# Nanobody mutations against an AraC family regulator

The target is an AraC family transcriptional regulator from Bacillota, and this sequence may be just one domain of the protein.

Target sequence: MSFYHILEYIDSHSSEPLEVQELARLCHMSYSHFAKLFRENYGRSCKEYIKYIRLNKAQDLLVNSDLDIDYIAQETGFYDSSHFIRQYKSWRGITPKQERKFIVS

Starting nanobody (VHH): QVQLVESGGGLVQAGGSLRLSCAASGITFSTYDMGWYRQAPGKERELVAGIRSSNGSTYYADSVKGRFTISRDNAKNTVYLQMNSLKPEDTAVYYCAAISLSFPGTLYWGQGTQVTVSS

Predicted starting complex, target first:
């Protein structure tokens, strides 16, 4: 797989376990080379990017569905709802429950 | 560099009104969700009101519903909080906040403005 398709791969597999070493192997790179190239191209670590994609998909589901918060955490690749809520609040400044209380007037 | 500058705080009698403003610079304002938080001494900072960039949807804490109104003016890069029927319990430092949904999704804070409601 070309390194420049790695973001599409991460997006398509974000609900599954994603190990950075396995992503590097898929691109035919050492871990060190992959990590360096990822930071150079995208400004953040691959691990941070995976977390961002998961949180972004969770936000879309929170806003656009009535799905249970525990279910959303699982469907977006968070095994633990408590960890999801904490990471979401750290990112957005609000809890998933608060995110759902926004109303179009 | 991102700057959020709050204004409009002050001392007001219970039942009175204040309008807070937050002028933003260093961001593409129309793409940021905006919020007002408050923190009273010895209390946790809490979200009071929020407004989305995508569709203008709003959030209000239960304690302020019907009394406070958040609005934004993208032409002026400014978010407002109209605070009516003020109570002593509304006394706090009020903070403007901005967050982009773009990677890396940084949450920016203003310096805060004091609101004091006397009984």
């Amino acid at each position: 797989m070309s390194f420049y398709h790695i973001l599409e791969y991460i997006d398509s597999h974000s609900s599954e376990p994603l190990e950075v070493q396995e992503l590097a192997r898929l691109c035919h790179m050492s871990y060190s080379h992959f990590a360096k190239l990822f930071r150079e191209n995208y400004g953040r670590s691959c691990k941070e990017y995976i977390k961002y994609i998961r949180l972004n998909k969770a936000q879309d589901l929170l806003v656009n569905s009535d799905l249970d918060i525990d279910y959303i955490a699982q469907e977006t690749g968070f095994y633990d709802s408590s960890h999801f809520i904490r990471q979401y609040k750290s990112w957005r400044g609000i809890t998933p429950k608060q995110e759902r209380k926004f109303i179009v007037s | 560099q991102v700057q959020l500058v709050e204004s409009g705080g002050g001392l007001v009698q219970a039942g009175g009104s204040l309008r807070l403003s937050c002028a933003a610079s260093g961001i593409t304002f129309s793409t940021y969700d905006m919020g007002w938080y408050r923190q009273a001494p010895g209390k946790e900072r809490e979200l009071v009101a929020g407004i989305r960039s995508s569709n203008g949807s709003t959030y209000y804490a239960d304690s302020v519903k019907g009394r406070f109104t958040i609005s934004r003016d993208n032409a002026k890069n400014t978010v407002y909080l109209q605070m009516n029927s003020l109570k002593p319990e509304d006394t706090a430092v009020y903070y403007c906040a901005a967050i982009s949904l773009s990677f890396p999704g940084t949450l920016y804070w203003g310096q805060g403005t004091q609101v004091t409601v006397s009984s």

The site spans a helical face of the target bearing Y49, Y52 and N56, the segment from S90 to I94, and the C-terminal stretch from Q98 to V104, with loop residue R44 also taking part. Numbering is sequential along each chain, rather than following an antibody scheme.

Every structure here is computed, and every binding outcome is inferred from those structures without measurement. Each mutant is made from and compared with the baseline, the best design up to that point, which is initially the starting nanobody.

## 1. P104I

On the matter of P104I, predicted binding suffers badly. In the baseline, CDR3 residue P104 rests against target R44, whereas the mutant has no reliably modelled position on the target. Isoleucine is also nonpolar but lacks the ring that restrains the backbone, so proline may matter for shaping the loop. P104 stays.

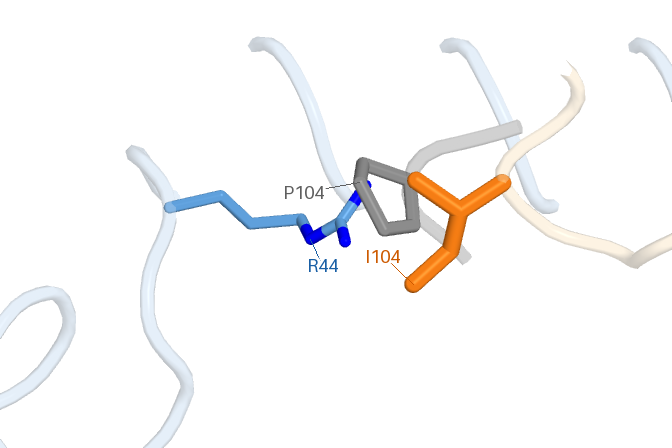
P104I beside target R44, with the old side chain in gray, the new one in orange and target residues in blue. The close-ups each come from a single predicted structure, whose polar contacts are dashed; a bond that most other predictions lack is treated as absent in the text.

## 2. F103V/G105K

The predicted affinity class for F103V/G105K is severely compromised. In CDR3, F103 lies against target R44, Y49 and Y52 and hydrogen-bonds to Y52 through its backbone, while G105 grazes target W91. The mutant's placement is uncertain. Valine offers much less surface than a phenyl ring, and lysine brings positive charge toward an already basic region. Either could be responsible, and neither is kept.

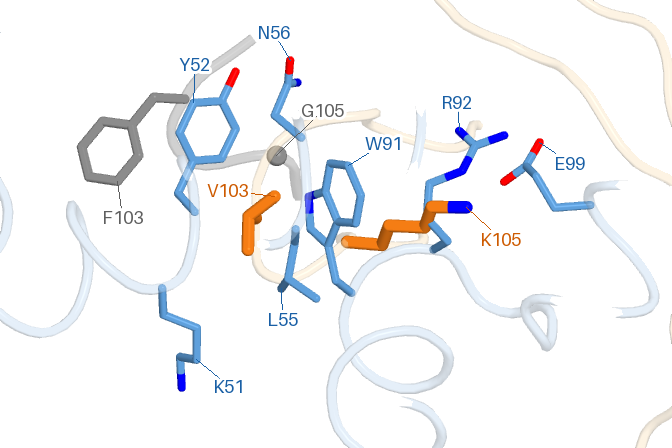
F103V/G105K laid onto the baseline pose, near target Y52, N56, W91 and R92.

## 3. Y59H/L101N

The modelled complex suggests that Y59H/L101N greatly loosens binding relative to the baseline. Y59 in CDR2 covers target Q98, K101 and F102. L101 in CDR3 sits against target W91 and R92, with its backbone hydrogen-bonded to target Y52 and N56. No dependable binding mode emerges for the mutant. Both replacements are more polar and may give up nonpolar contact, though their effects cannot be separated. The pair is dropped.

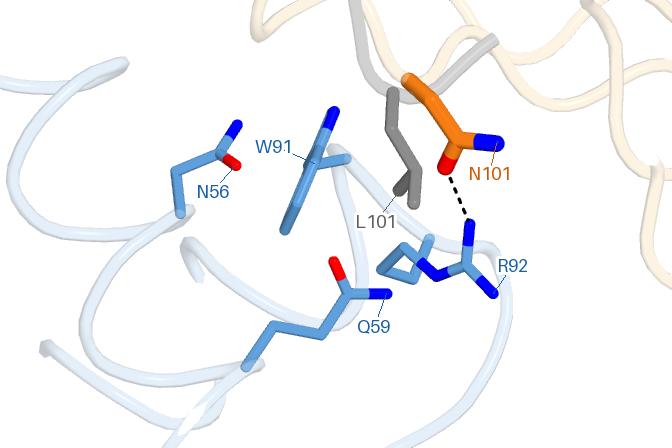
The L101N mutation with target N56, Q59, W91 and R92.

## 4. L101F

With L101F, predicted binding suffers. The leucine's contacts with target W91 and R92 give way to an unresolved interface. Phenylalanine is hydrophobic too, so nonpolar character alone seems insufficient here: a broad, rigid ring may fit poorly in the space leucine occupies. The baseline is unchanged.

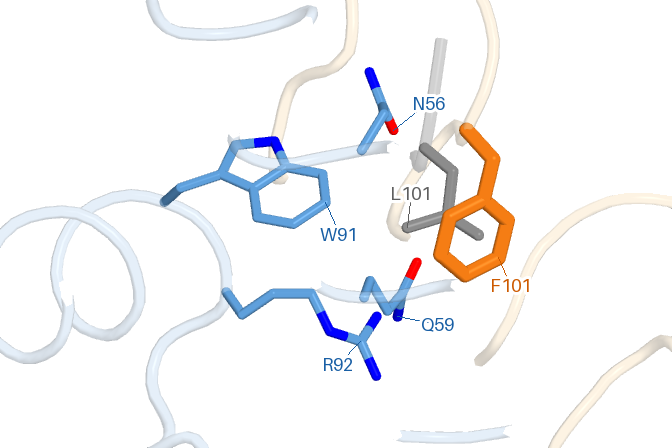
L101F among target N56, Q59, W91 and R92.

## 5. D33Q

For D33Q, the computed affinity is heavily compromised. D33 in CDR1 forms a salt bridge with target R92, and without it the nanobody cannot be placed with confidence. Glutamine can hydrogen-bond, but it is neutral and longer, so it probably cannot reproduce the short-range pairing of aspartate with this arginine. D33 is retained.

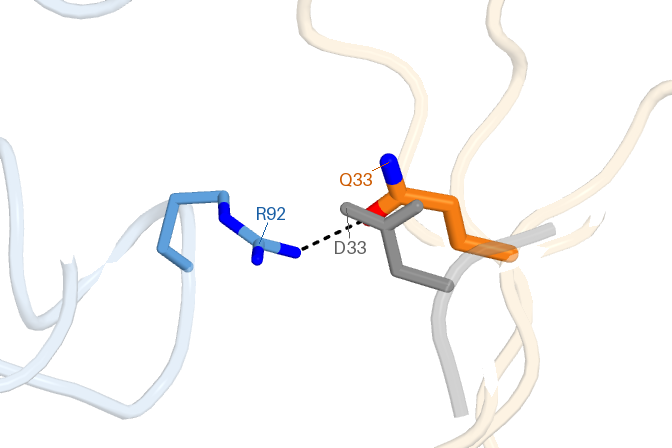
D33Q next to target R92.

## 6. L107D

The model suggests that L107D loosens binding. L107 in CDR3 makes only glancing contact with target W91, R92 and G93, yet the mutant has no trustworthy pose. Those light contacts do not explain the loss well. Leucine may shield the edge of the interface or support its own loop, which a small charged residue would do poorly. The mutation is discarded.

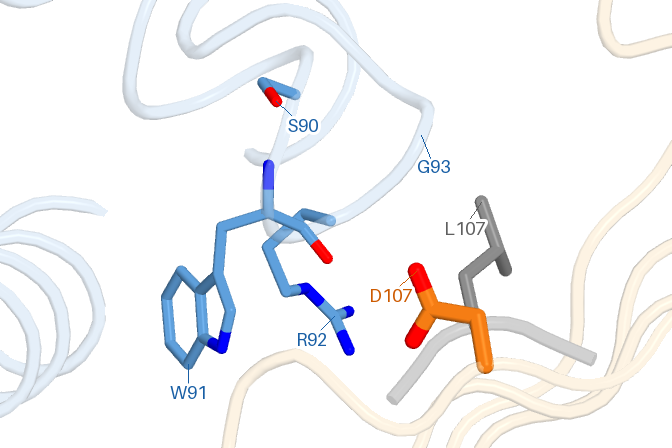
L107D overlaid on the baseline pose, with target S90, W91, R92 and G93.

## 7. N55S/T58N

On the matter of N55S/T58N, expected binding suffers greatly. Both positions are in CDR2, where N55 brushes target V104 and T58 makes a backbone-to-backbone hydrogen bond with target I103. The mutant's orientation is undetermined. Asparagine could in principle make the same backbone bond, so the contacts offer no clear cause, though a change in CDR2 conformation is possible. Neither mutation carries forward.

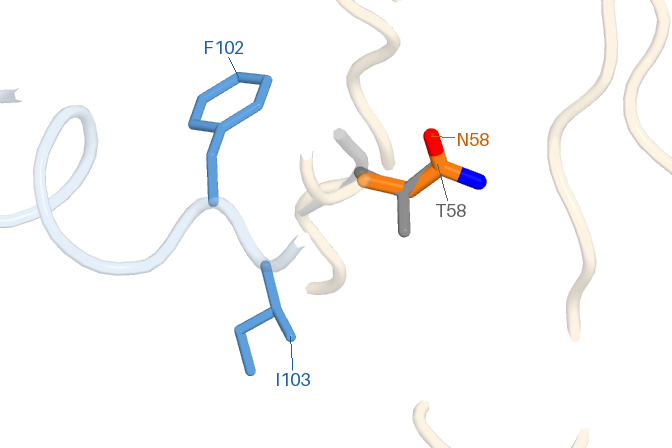
T58N superimposed on the baseline pose, beside target F102 and I103.

## 8. G50R

The predicted affinity class for G50R is compromised. G50 in CDR2 lies just within reach of target F102, and the arginine mutant yields no convincing complex. Glycine probably leaves room for the target to approach. A long cationic side chain could crowd that space and add repulsion near target R92. G50 remains.

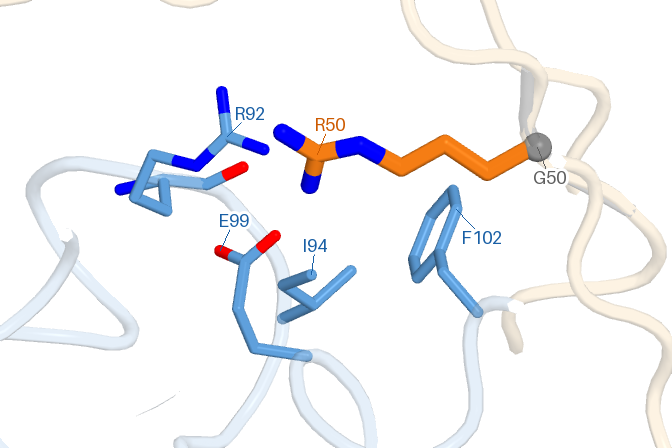
G50R placed on the baseline pose, among target R92, I94, E99 and F102.

## 9. L101M/G105D

The modelled complex suggests that L101M/G105D tightens binding. L101 had firm contact with target W91 and R92 and backbone hydrogen bonds to target Y52 and N56, whereas M101 only skims target N56, Q59, W91 and R92. G105 grazed target W91, and D105 has no consistent partner.

These sparser contacts do not account for the gain. Flexible methionine may let CDR3 settle more easily, or aspartate may suit the basic surroundings, but neither is tested alone. Both mutations enter the baseline.

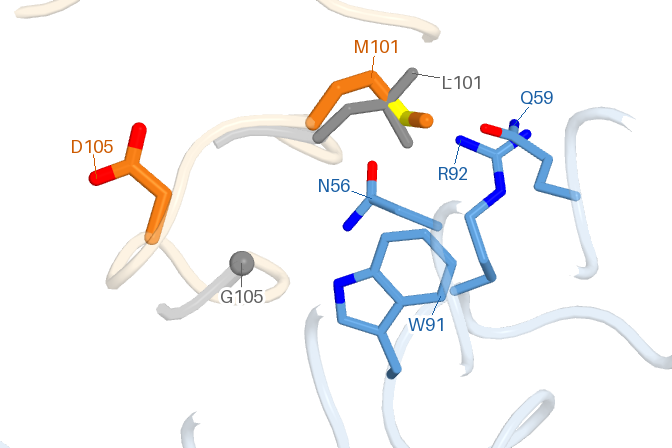
L101M/G105D with target N56, Q59, W91 and R92.

## 10. T58I/L107E

With T58I/L107E, predicted binding suffers sharply. The baseline has the T58 backbone bond to target I103 and light contacts from L107 to target W91, R92 and G93, while the mutant cannot be docked reliably. Isoleucine keeps threonine's branched shape and could still make a backbone bond. The earlier L107D result makes glutamate the likelier culprit, although the pair does not establish that. Both are set aside.

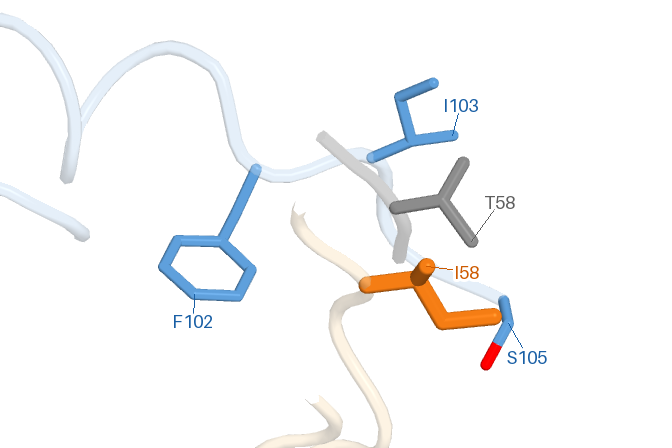
T58I near target F102, I103 and S105.

## 11. Y59A

For Y59A, the predicted affinity is severely compromised. Alanine removes the CDR2 ring that lies across target Q98, K101 and F102, and the binding mode becomes uncertain. A methyl group probably cannot cover the target's phenylalanine and the aliphatic parts of the neighbouring side chains. Y59 stays in the baseline.

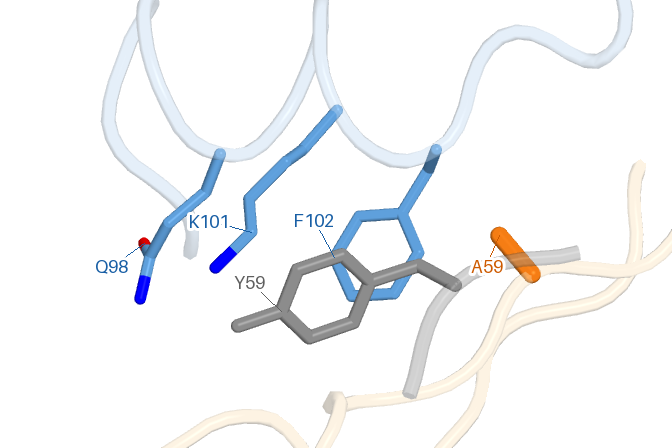
Y59A facing target Q98, K101 and F102.

## 12. I99L

The model suggests that I99L tightens binding by a large margin. In CDR3, I99 contacts target R92, while L99 keeps that contact and also reaches target I94. Further along the loop, the F103 backbone gains a hydrogen bond to target N56, and the D105 backbone gains one to target W91.

The two side chains are isomers, so the benefit is likely one of shape. Moving the branch one carbon outward appears to improve the nonpolar fit and may reseat CDR3. I99L joins L101M/G105D in the baseline.

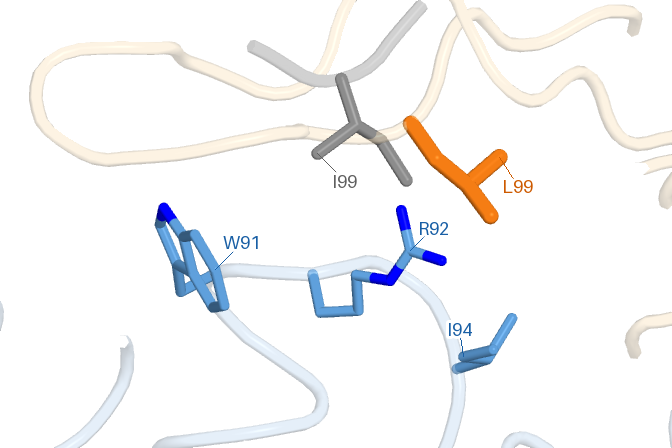
I99L with target W91, R92 and I94.

## 13. G50S/F103K

On the matter of G50S/F103K, computed binding suffers badly. G50 sits lightly against target F102, and F103 meets target R44, Y49 and Y52, with its backbone bonded to target N56. The mutant has no well-defined interface. Lysine replaces an aromatic ring with a positive charge near an arginine, and serine adds bulk where space may be short. Either could do the damage, and the pair is dropped.

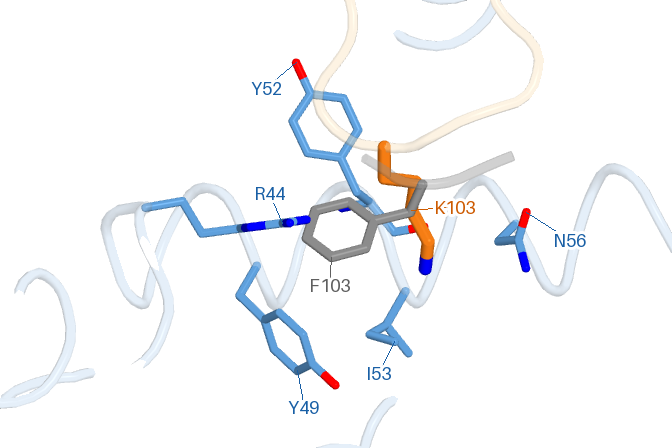
F103K among target R44, Y49, Y52, I53 and N56.

## 14. D33E

The predicted affinity class for D33E is heavily compromised. D33 pairs with target R92 while also lying close to the like-charged target E99. Glutamate preserves the charge, yet no reliable pose results. Its extra methylene may misalign the salt bridge or worsen repulsion from E99. Together with D33Q, this suggests that side-chain length matters here and that negative charge alone is not enough. D33 is kept.

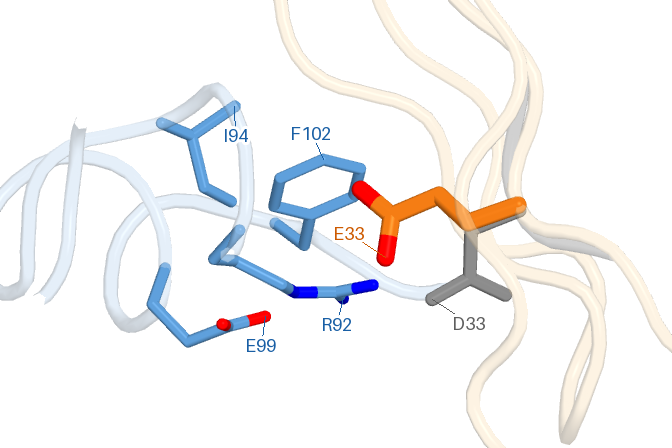
D33E laid onto the baseline pose, with target R92, I94, E99 and F102.

## 15. T58L

The modelled complex suggests that T58L leaves binding essentially unchanged. L58 makes the same backbone-to-backbone hydrogen bond to target I103 as T58, consistent with a contact that needs no particular side chain. In CDR3, the P104 backbone gains a bond to target R44, and the D105 backbone loses its bond to target W91. This tolerance hints that T58N and T58I may have suffered from their partner mutations. With no clear gain, T58 stays.

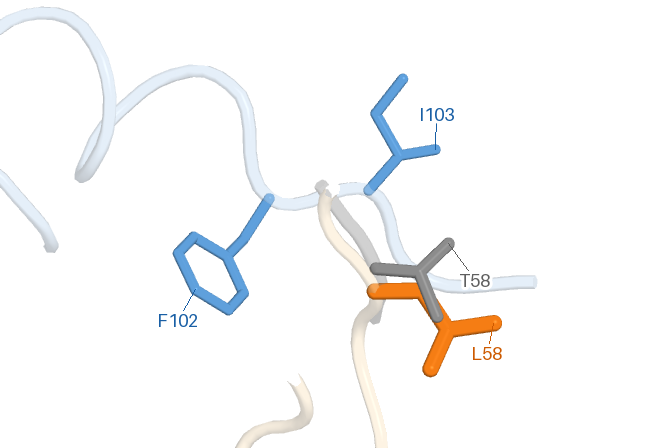
T58L beside target F102 and I103.

## 16. L99Y/D105S

With L99Y/D105S, predicted binding suffers greatly. L99 fits against target R92 and I94, and the D105 backbone bonds to target W91, but the mutant's placement is unresolved. Tyrosine may be too large for a spot that distinguishes leucine from isoleucine. Serine could keep the backbone bond but removes a negative charge. Their contributions cannot be told apart, and neither is adopted.

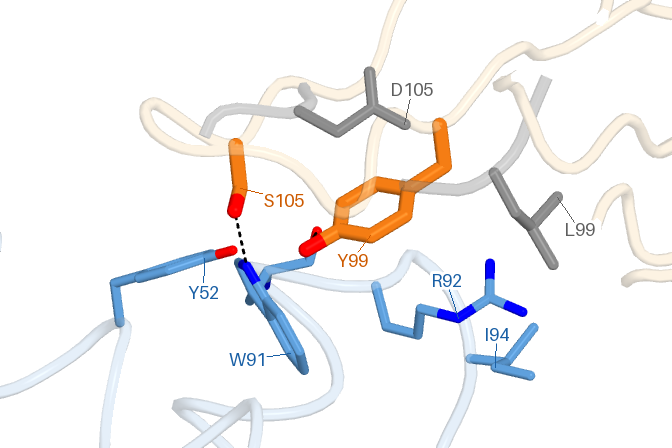
L99Y/D105S near target Y52, W91, R92 and I94.

## 17. I51V/L107S

For I51V/L107S, the expected affinity is compromised. In CDR2, V51 grazes target F102 just as I51 does. L107, which now rests on target G93, becomes a serine that only brushes target W91 and R92. The backbone bonds from F103 to target N56 and from D105 to target W91 also disappear. The altered contacts and the L107D result point toward the loss of leucine, though I51V may contribute. The baseline stands.

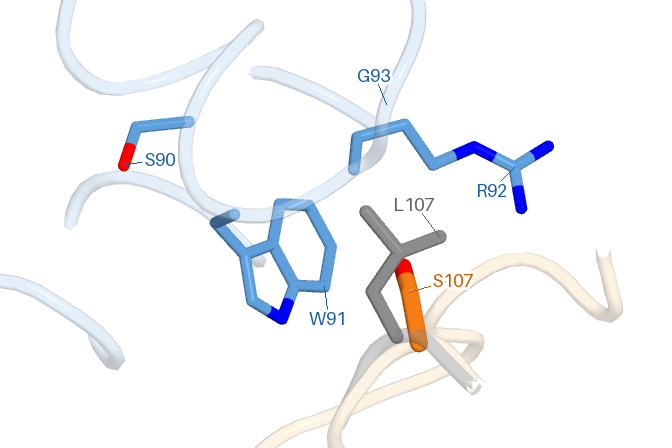
L107S with target S90, W91, R92 and G93.

## 18. Y59M

The model suggests that Y59M makes little difference to binding. Methionine covers target Q98, K101 and F102 as tyrosine does. Given the loss with alanine, this position seems to need a sizeable, mostly nonpolar side chain, which need not be aromatic. The F103 bond to target N56 and the D105 bond to target W91 vanish without a clear penalty, so these backbone bonds appear dispensable. Y59 is retained.

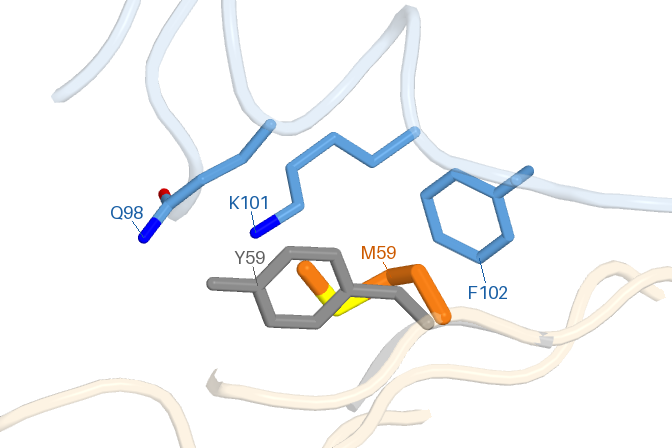
Y59M against target Q98, K101 and F102.

## What the predictions favor

The best design overall is I99L/L101M/G105D, with all its mutations in CDR3. Its interface is modelled with confidence, and it is predicted to bind far better than the starting nanobody.

Final sequence: QVQLVESGGGLVQAGGSLRLSCAASGITFSTYDMGWYRQAPGKERELVAGIRSSNGSTYYADSVKGRFTISRDNAKNTVYLQMNSLKPEDTAVYYCAALSMSFPDTLYWGQGTQVTVSS

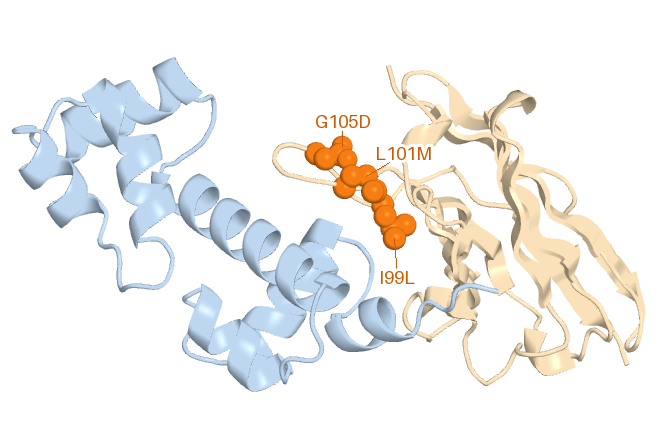
The whole final complex, with the target in pale blue, the nanobody in pale orange and side chains that differ from the start as orange spheres.

Around target R92, the predictions favor a short acidic side chain at nanobody position 33 and leucine at 99, which also reaches target I94. Nanobody S100 hydrogen-bonds to target W91 and R92, while framework residues Y37 and L47 meet target G93 and I94, respectively, although these positions are untested.

Along the target's C-terminal stretch, they favor a large, mostly nonpolar residue at nanobody position 59, either tyrosine or methionine, and a backbone at 58 that can pair with target I103. Nanobody R52 forms a salt bridge with target E99, and S57 lies against target F102 to V104, both also untested. Glycine is the safest choice at nanobody position 50.

Elsewhere in CDR3, the favored design keeps F103 against target R44, Y49 and Y52, with proline at 104 and leucine at 107. The evidence for F103 comes only from paired mutations, and M101 and D105 are supported only as a pair.

In the nanobody, the predictions argue against lengthening D33, putting arginine at 50, shrinking Y59 to alanine, placing phenylalanine at 101, exchanging P104 for isoleucine, or making 107 acidic. This target appears to reward close shape matching, since changes as small as I99L and D33E move predicted binding strongly in opposite directions.